# Side-chain changes in a nanobody against a Cytophagales nucleoside deaminase

The nanobody covers a hydrophobic patch of leucines and isoleucines on the strands of a Cytophagales nucleoside deaminase, bordered by aspartate-bearing loops and the start of a helix. All structures and outcomes here are computed, and no binder was made or assayed.

Target sequence: MDRHEEFMNRCRELAGQAAQTGNTPVGAVVVRDGVIIGEGQEATHPGNDITCHAEVEAIRDAVRRLGGMKLSDCILYTTHEPCILCSYVIRHHRFGLIVFEIAVPSVGGLTSPYPILTATDIPVWGPPPLVIQLKRG

Starting nanobody: EVQLVESGGGLVQAGGSLRLFCAASGFIPSFPIDAWLRQAPGKRREWVALIDSGGSTLYADSVKDRFTISRDNAKNTVSLQMNSLKPEDTAIYFCARHARGQGWLWGQGTQVTVSS

Backbone model:
Amino acid sequence: MDRHEEFMNRCRELAGQAAQTGNTPVGAVVVRDGVIIGEGQEATHPGNDITCHAEVEAIRDAVRRLGGMKLSDCILYTTHEPCILCSYVIRHHRFGLIVFEIAVPSVGGLTSPYPILTATDIPVWGPPPLVIQLKRG
Amino acid sequence: EVQLVESGGGLVQAGGSLRLFCAASGFIPSFPIDAWLRQAPGKRREWVALIDSGGSTLYADSVKDRFTISRDNAKNTVSLQMNSLKPEDTAIYFCARHARGQGWLWGQGTQVTVSS
């Protein structure tokens, strides 16, 4: 049983739901100990809030459920490479592992000119997560 | 403070095999995620293999079907079986274990050299 593929499938379902509401098809889940504790889909519309990226929404959901800010024992799965905004949020929550499928080389936190997801020179953020891209078969 | 110690590295001919081991020097209640990474001369450190608490594994494309990560909870070790080794696999290999409540712990690395 491949739990990583199971969680990524859930992200793809959430991405499809985002597309149905006129949003970019991005979905994300936060997992702790093999259990999804937060889910999110891109939700900029209709509220016109550009901070409602799938990753941020999933993290908000997880924080509400746990009642805490540190997600260091969690894995974030997302369909797309976290952008600058999402990378900032990820770094503050101290995630251990980030798993994504589709690179976003324009503004992604790993593959763009702005690699803040893996930066080591901002002491308040602590050590970076491991970041893994899963290629679609 | 818990320290990780890698072993099993060395020199091997192309096509050969090595098995790396990573032991923890103290008590940690759990390691939800274990990983092996490597760093070749002049290159960035890259992930190689990962295993989670439920035993699910991920591999980098460059090592898929040749390397196998496994965990022995009784001995508190994680290992990496490396088969069909290529000169491109030459690197320092690092164990990384995510300790619950403490974050990532890193070993000092063990050298693997694959000669043609």
């Amino acid at each position: 049983m491949d739990r990583h593929e199971e969680f990524m499938n859930r992200c793809r379902e959430l991405a499809g739901q985002a597309a149905q509401t006129g949003n970019t098809p991005v979905g994300a889940v936060v997992v702790r100990d093999g259990v999804i504790i937060g889910e999110g889909q891109e939700a900029t519309h209709p509220g016109n809030d550009i901070t409602c990226h799938a990753e941020v929404e999933a993290i908000r959901d997880a924080v509400r459920r746990l009642g805490g800010m540190k997600l260091s024992d969690c894995i974030l799965y997302t369909t797309h490479e976290p952008c600058i905004l999402c990378s900032y949020v990820i770094r503050h929550h101290r995630f251990g592992l980030i798993v994504f499928e589709i690179a976003v080389p324009s503004v992604g936190g790993l593959t763009s000119p702005y690699p803040i997801l893996t930066a080591t020179d901002i002491p308040v953020w602590g050590p970076p997560p491991l970041v893994i891209q899963l290629k679609r078969g | 403070e818990v320290q990780l110690v890698e072993s099993g590295g060395g020199l091997v001919q192309a096509g050969g095999s090595l098995r790396l081991f990573c032991a923890a020097s103290g008590f940690i209640p759990s390691f939800p995620i274990d990983a092996w990474l490597r760093q070749a001369p002049g290159k960035r450190r890259e992930w190689v293999a990962l295993i989670d608490s439920g035993g699910s594994t991920l591999y980098a494309d460059s090592v898929k079907d040749r390397f196998t990560i496994s965990r022995d909870n009784a001995k508190n070790t994680v290992s990496l079986q490396m088969n069909s080794l290529k000169p491109e696999d030459t690197a320092i290999y690092f164990c990384a274990r995510h300790a619950r409540g403490q974050g990532w712990l890193w070993g000092q690395g063990t050298q693997v050299t694959v000669s043609s």

Numbering is sequential along each chain and follows no antibody scheme. Every change is in the binder and is made on the template, the best design so far.

## 1. His98Leu + Gly101Phe + Trp104Tyr

Introducing His98Leu + Gly101Phe + Trp104Tyr is predicted to lower binding sharply. In the template's CDR3, His98 and Trp104 hydrogen-bond to the backbone of target Ser72 and Gly96, respectively, and the Gly101 backbone bonds to target Asp73. The variant cannot be placed reliably, so disruption of these bonds is only a plausible cause. The template is kept.

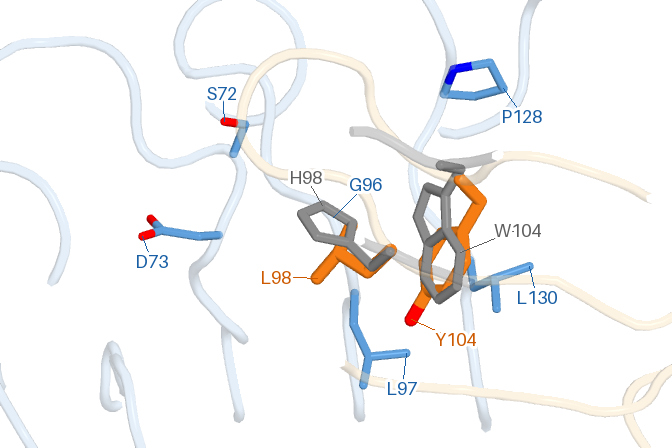
Trp104Tyr and His98Leu near target Ser72, Gly96 and Leu130, with old side chains gray, new ones orange and target residues blue. The close-ups each come from a single predicted structure, whose polar contacts are dashed; the text follows the consensus of the predictions, so the two can differ.

## 2. Ile33Phe + Gln102Arg

Due to Ile33Phe + Gln102Arg, the modelled interaction is reinforced. Ile33 in CDR1 touches target Ile75 and Leu97; phenylalanine keeps both and extends to Asp73 and Gly96. The larger ring probably covers the patch's edge better, though its effect is not isolated from position 102, which makes no lasting contact before or after. Both changes enter the template.

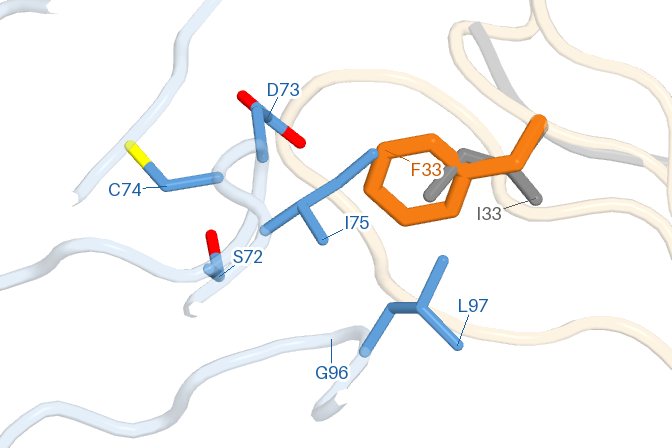
Ile33Phe beside target Asp73, Ile75, Gly96 and Leu97.

## 3. Phe33Leu + Leu50Phe + Leu58Phe

For Phe33Leu + Leu50Phe + Leu58Phe, the predicted binding verdict is strongly unfavorable. Binder Leu33 retains only target Ile75. In CDR2, Phe50 adds target His4 to Leu97 and Ile132, while Phe58 still meets target His4 and Leu134. Lost coverage at position 33 or excess bulk in CDR2 could be responsible, and the changes are dropped.

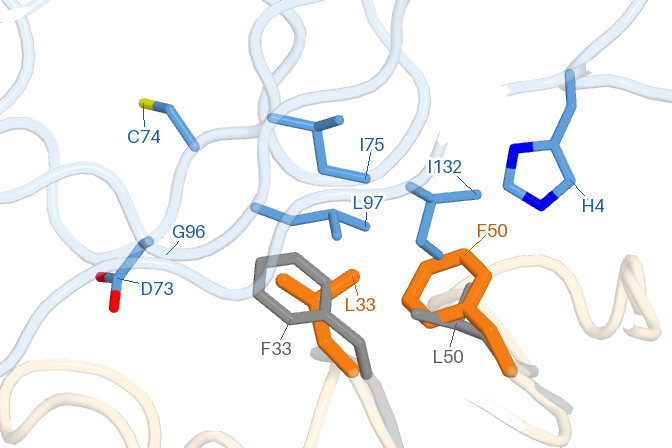
Phe33Leu and Leu50Phe with target His4, Ile75, Leu97 and Ile132.

## 4. Ala99His + Arg100Asn

One would expect the Ala99His + Arg100Asn variant to bind more weakly than the template. Arg100 in CDR3 forms a salt bridge with target Asp33 and lies against Asp73; the shorter, neutral asparagine instead hydrogen-bonds to target Ser72. Binder His99 loses alanine's faint contact with target Asp73, and His98 loses its bond to target Ser72. The new bonding apparently falls short of replacing the old, so the template stands.

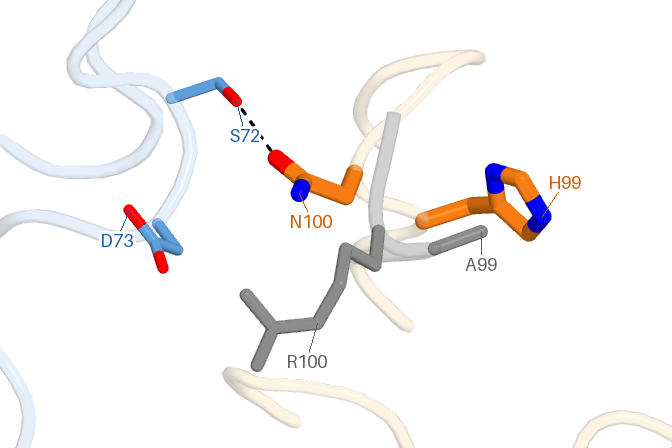
Arg100Asn and Ala99His near target Ser72 and Asp73, with the old binder laid onto the new pose.

## 5. Phe33His + Ser56Glu + Arg100Gln

With the template as the baseline, Phe33His + Ser56Glu + Arg100Gln greatly lowers predicted affinity. The smaller, more polar His33 reaches only target Ile75. Glu56 gives up a backbone hydrogen bond to target His4 and touches Arg3, but brings negative charge near target Asp2. Gln100 lacks the charge to bridge to target Asp33. Each may contribute, and none is retained.

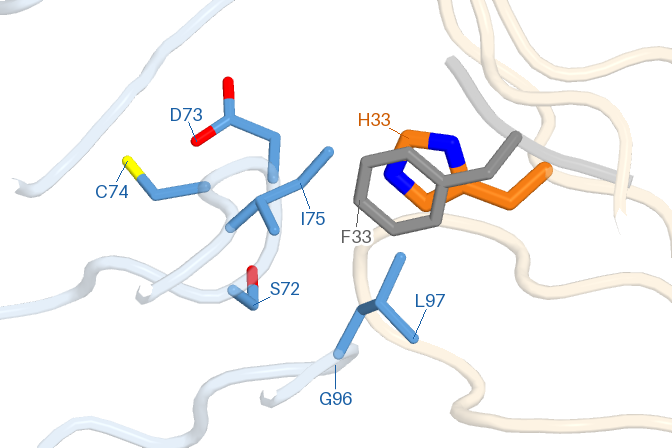
Phe33His beside target Asp73, Ile75 and Gly96.

## 6. Leu58Glu + Arg100Lys

Introducing Leu58Glu + Arg100Lys is expected to lower binding substantially. Glu58 stays against target His4 and Leu134 and gains a salt bridge to Arg136, but sits near target Asp2. Lys100, although positive, loses the bridge to target Asp33 and only grazes Asp73. This suggests that arginine's reach matters, or that position 58 prefers a nonpolar group. The template is unchanged.

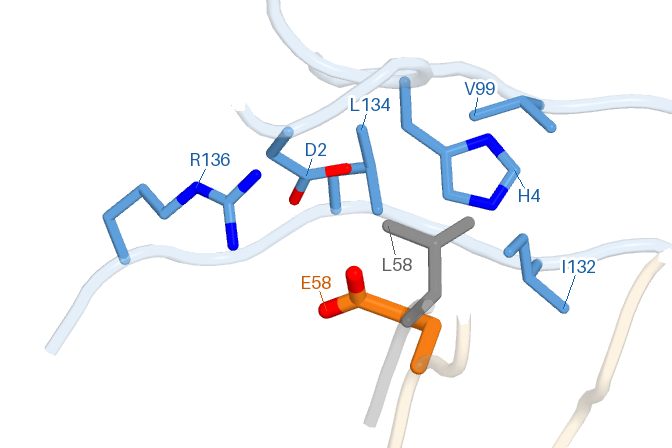
Leu58Glu among target Asp2, His4, Leu134 and Arg136.

## 7. Ser30Asp + Gly54Ile

With Ser30Asp + Gly54Ile, the computed interaction is strengthened. Gly54 in CDR2 has no stable contact, whereas isoleucine rests against target Arg3 and Gly34. Nearby, binder Asp52 and Ser56 settle against target His4, and Ser53 gains a hydrogen bond to target Asp33. Position 30 stays off the interface, making the added nonpolar surface at 54 the likelier cause. Both changes are carried forward.

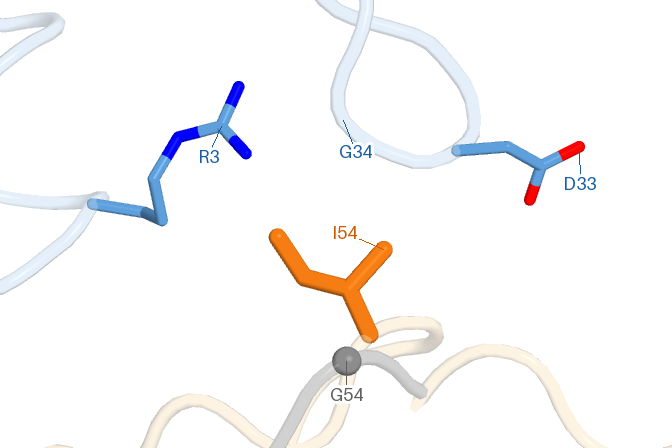
Gly54Ile beside target Arg3, Asp33 and Gly34.

## 8. Thr57Tyr + Leu58His + Trp104Ile

Looking at Thr57Tyr + Leu58His + Trp104Ile, the modelled verdict is very unfavorable. In the template, Thr57 only brushes target His4, Leu58 covers target His4, Ile132 and Leu134, and Trp104 lies on target Gly96 and Leu130. An isoleucine side chain cannot donate tryptophan's hydrogen bond, and histidine is more polar than leucine, but without a dependable pose the cause remains uncertain. The variant is discarded.

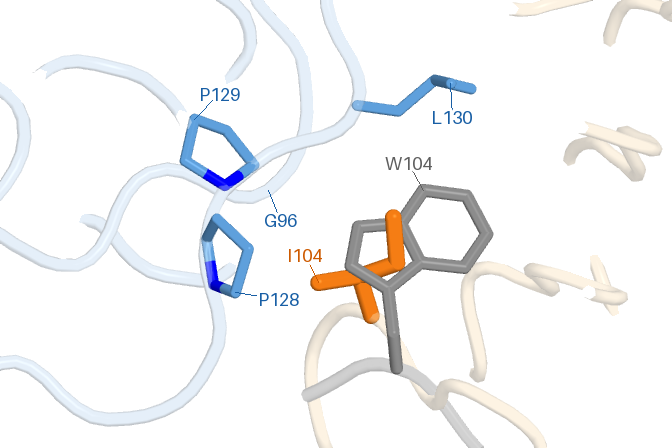
Trp104Ile near target Gly96, Pro129 and Leu130.

## 9. Asp52Glu + Thr57Ser

The Asp52Glu + Thr57Ser variant is expected to bind less tightly than the template. The longer Glu52 adds a hydrogen bond to target His4 and reaches Ile75, while position 57 remains marginal. However, Ser53 loses its bond to target Asp33 and Ile54 leaves target Gly34. The extra length may displace these CDR2 neighbors, and neither change is kept.

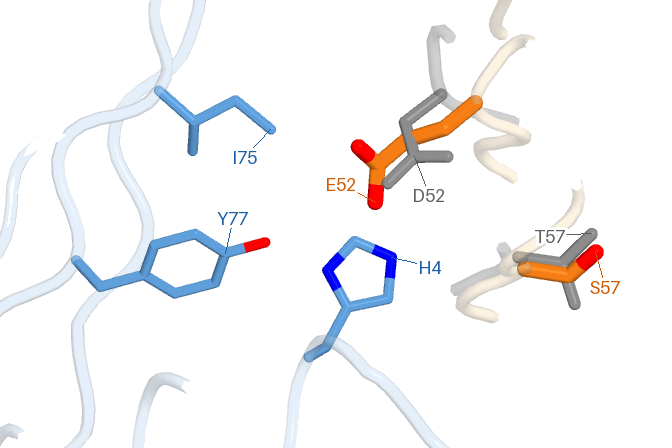
Asp52Glu and Thr57Ser with target His4, Ile75 and Tyr77.

## 10. Leu58Val + Arg100Asp + Trp104Ser

Relative to the template, Leu58Val + Arg100Asp + Trp104Ser lowers computed affinity steeply. No trustworthy pose emerges, so any explanation rests on the old contacts. Valine and serine offer less surface to target Leu134 and Leu130, respectively, and Asp100 would face the like-charged target Asp33 and Asp73. The template stays.

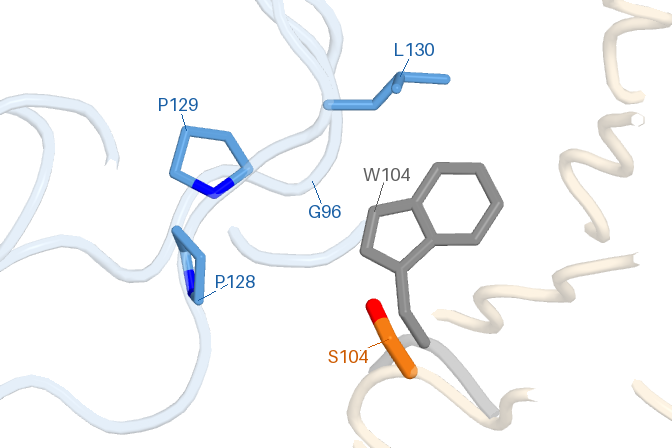
Trp104Ser near target Gly96 and Leu130, with the variant laid onto the template's pose.

## 11. Phe33His + Ala35Asn + Ser56His

Introducing Phe33His + Ala35Asn + Ser56His is predicted to weaken binding greatly. His33 again keeps only target Ile75, and Gly101 again loses its backbone bond to target Asp73. Asn35 brings a polar amide against target Leu130, which alanine only skims, and His56 trades target His4 for Arg3. Polar groups may suit the hydrophobic patch poorly. These changes are dropped.

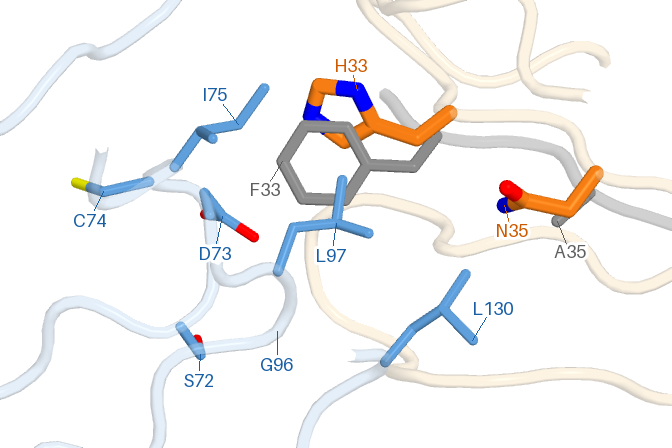
Phe33His and Ala35Asn with target Asp73, Ile75 and Leu130.

## 12. Pro29Leu + Pro32Ile

After Pro29Leu + Pro32Ile, the modelled interaction is essentially undisturbed. In CDR1, position 29 remains out of steady contact, and Ile32 meets target Asp73 more fully than proline does. Binder Phe33 loses target Cys74 and His98 loses target Asp73, perhaps offsetting that gain. The template is retained.

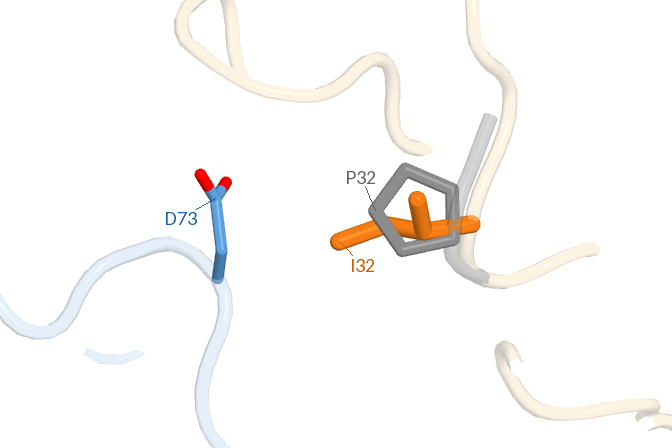
Pro32Ile beside target Asp73.

## 13. Ile28Thr + Pro32Ile + Ala99Pro

For Ile28Thr + Pro32Ile + Ala99Pro, the predicted verdict is favorable. Ile32 again leans on target Asp73, Pro99 grazes it as alanine does, and position 28 stays clear of the target. In CDR3, Arg100 gains a salt bridge to target Asp73 and Trp104 reaches target Pro129. Proline may hold that loop in a suitable shape, although no variant tests it alone. All three changes enter the template.

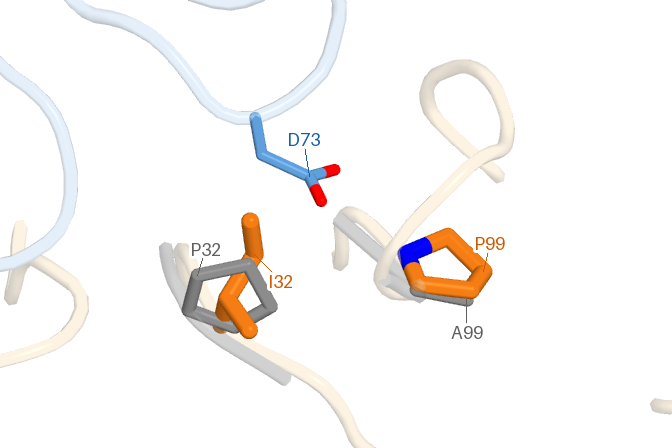
Pro32Ile and Ala99Pro beside target Asp73.

## 14. Phe33Ile + Ile54Lys

One would expect Phe33Ile + Ile54Lys to give weaker binding than the template. Ile33 keeps target Ile75 and picks up Leu97, but gives up Asp73 and Gly96. Lys54 keeps only target Asp33, forming no salt bridge, and loses Arg3 and Gly34. Reduced coverage at either position could explain the result, and the template stands.

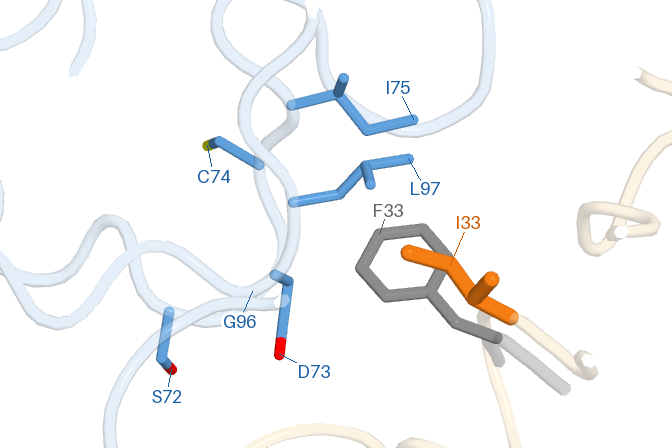
Phe33Ile with target Asp73, Ile75, Gly96 and Leu97.

## 15. Pro29Leu + Phe33Gly

With the template as the baseline, Pro29Leu + Phe33Gly sharply lowers predicted affinity. Lacking a side chain, Gly33 loses target Asp73, Ile75 and Gly96. Leu29 makes no stable contact and appears tolerated in variant 12, so removal of the ring is the probable cause. Neither change is kept.

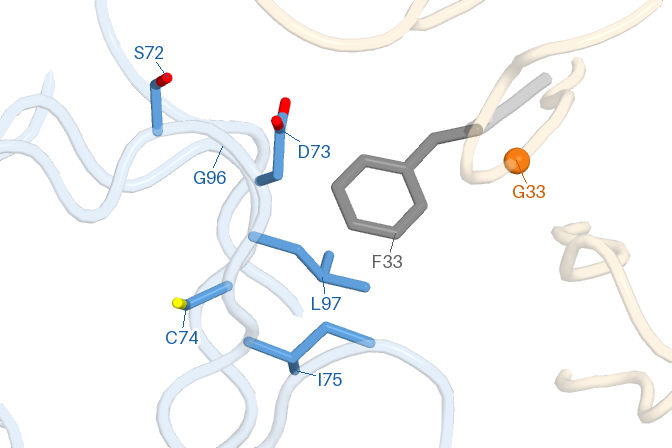
Phe33Gly beside target Asp73, Ile75 and Gly96.

## Final design and target preferences

The best design is variant 13, which is predicted to bind far better than the start and has a confidently modelled interface. It carries Ile28Thr + Ser30Asp + Pro32Ile + Ile33Phe + Gly54Ile + Ala99Pro + Gln102Arg.

Final nanobody: EVQLVESGGGLVQAGGSLRLFCAASGFTPDFIFDAWLRQAPGKRREWVALIDSIGSTLYADSVKDRFTISRDNAKNTVSLQMNSLKPEDTAIYFCARHPRGRGWLWGQGTQVTVSS

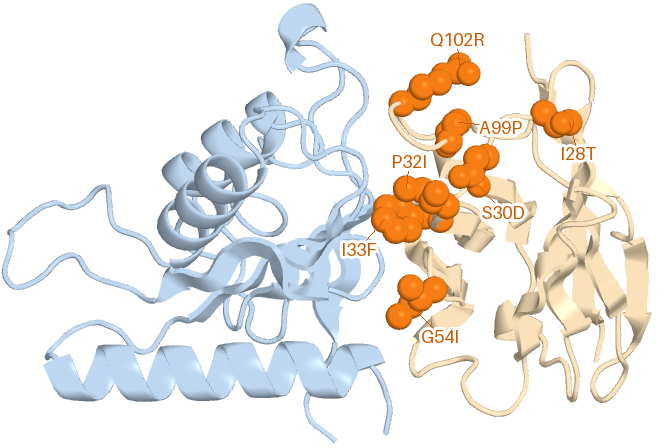
The final complex, with the target pale blue, the binder pale orange and side chains that differ from the start as orange spheres.

The predictions favor nonpolar cover over the target's strands: binder Phe33 on target Ile75, Leu50 and Leu58 around target Ile132, and Trp104 on target Leu130, supported by framework Leu37, Trp47 and Trp106. At the rim, they favor binder Ile54 against target Arg3 and Gly34, Arg100 bridging target Asp33 and Asp73, and hydrogen bonds from binder His98, Gly101 and Trp104 to the target's loops.

They disfavor smaller or more polar residues at binder position 33, replacement of Leu58, Arg100 or Trp104, and acidic groups near target Asp2. Because every variant combines changes, these preferences for individual positions remain inferences.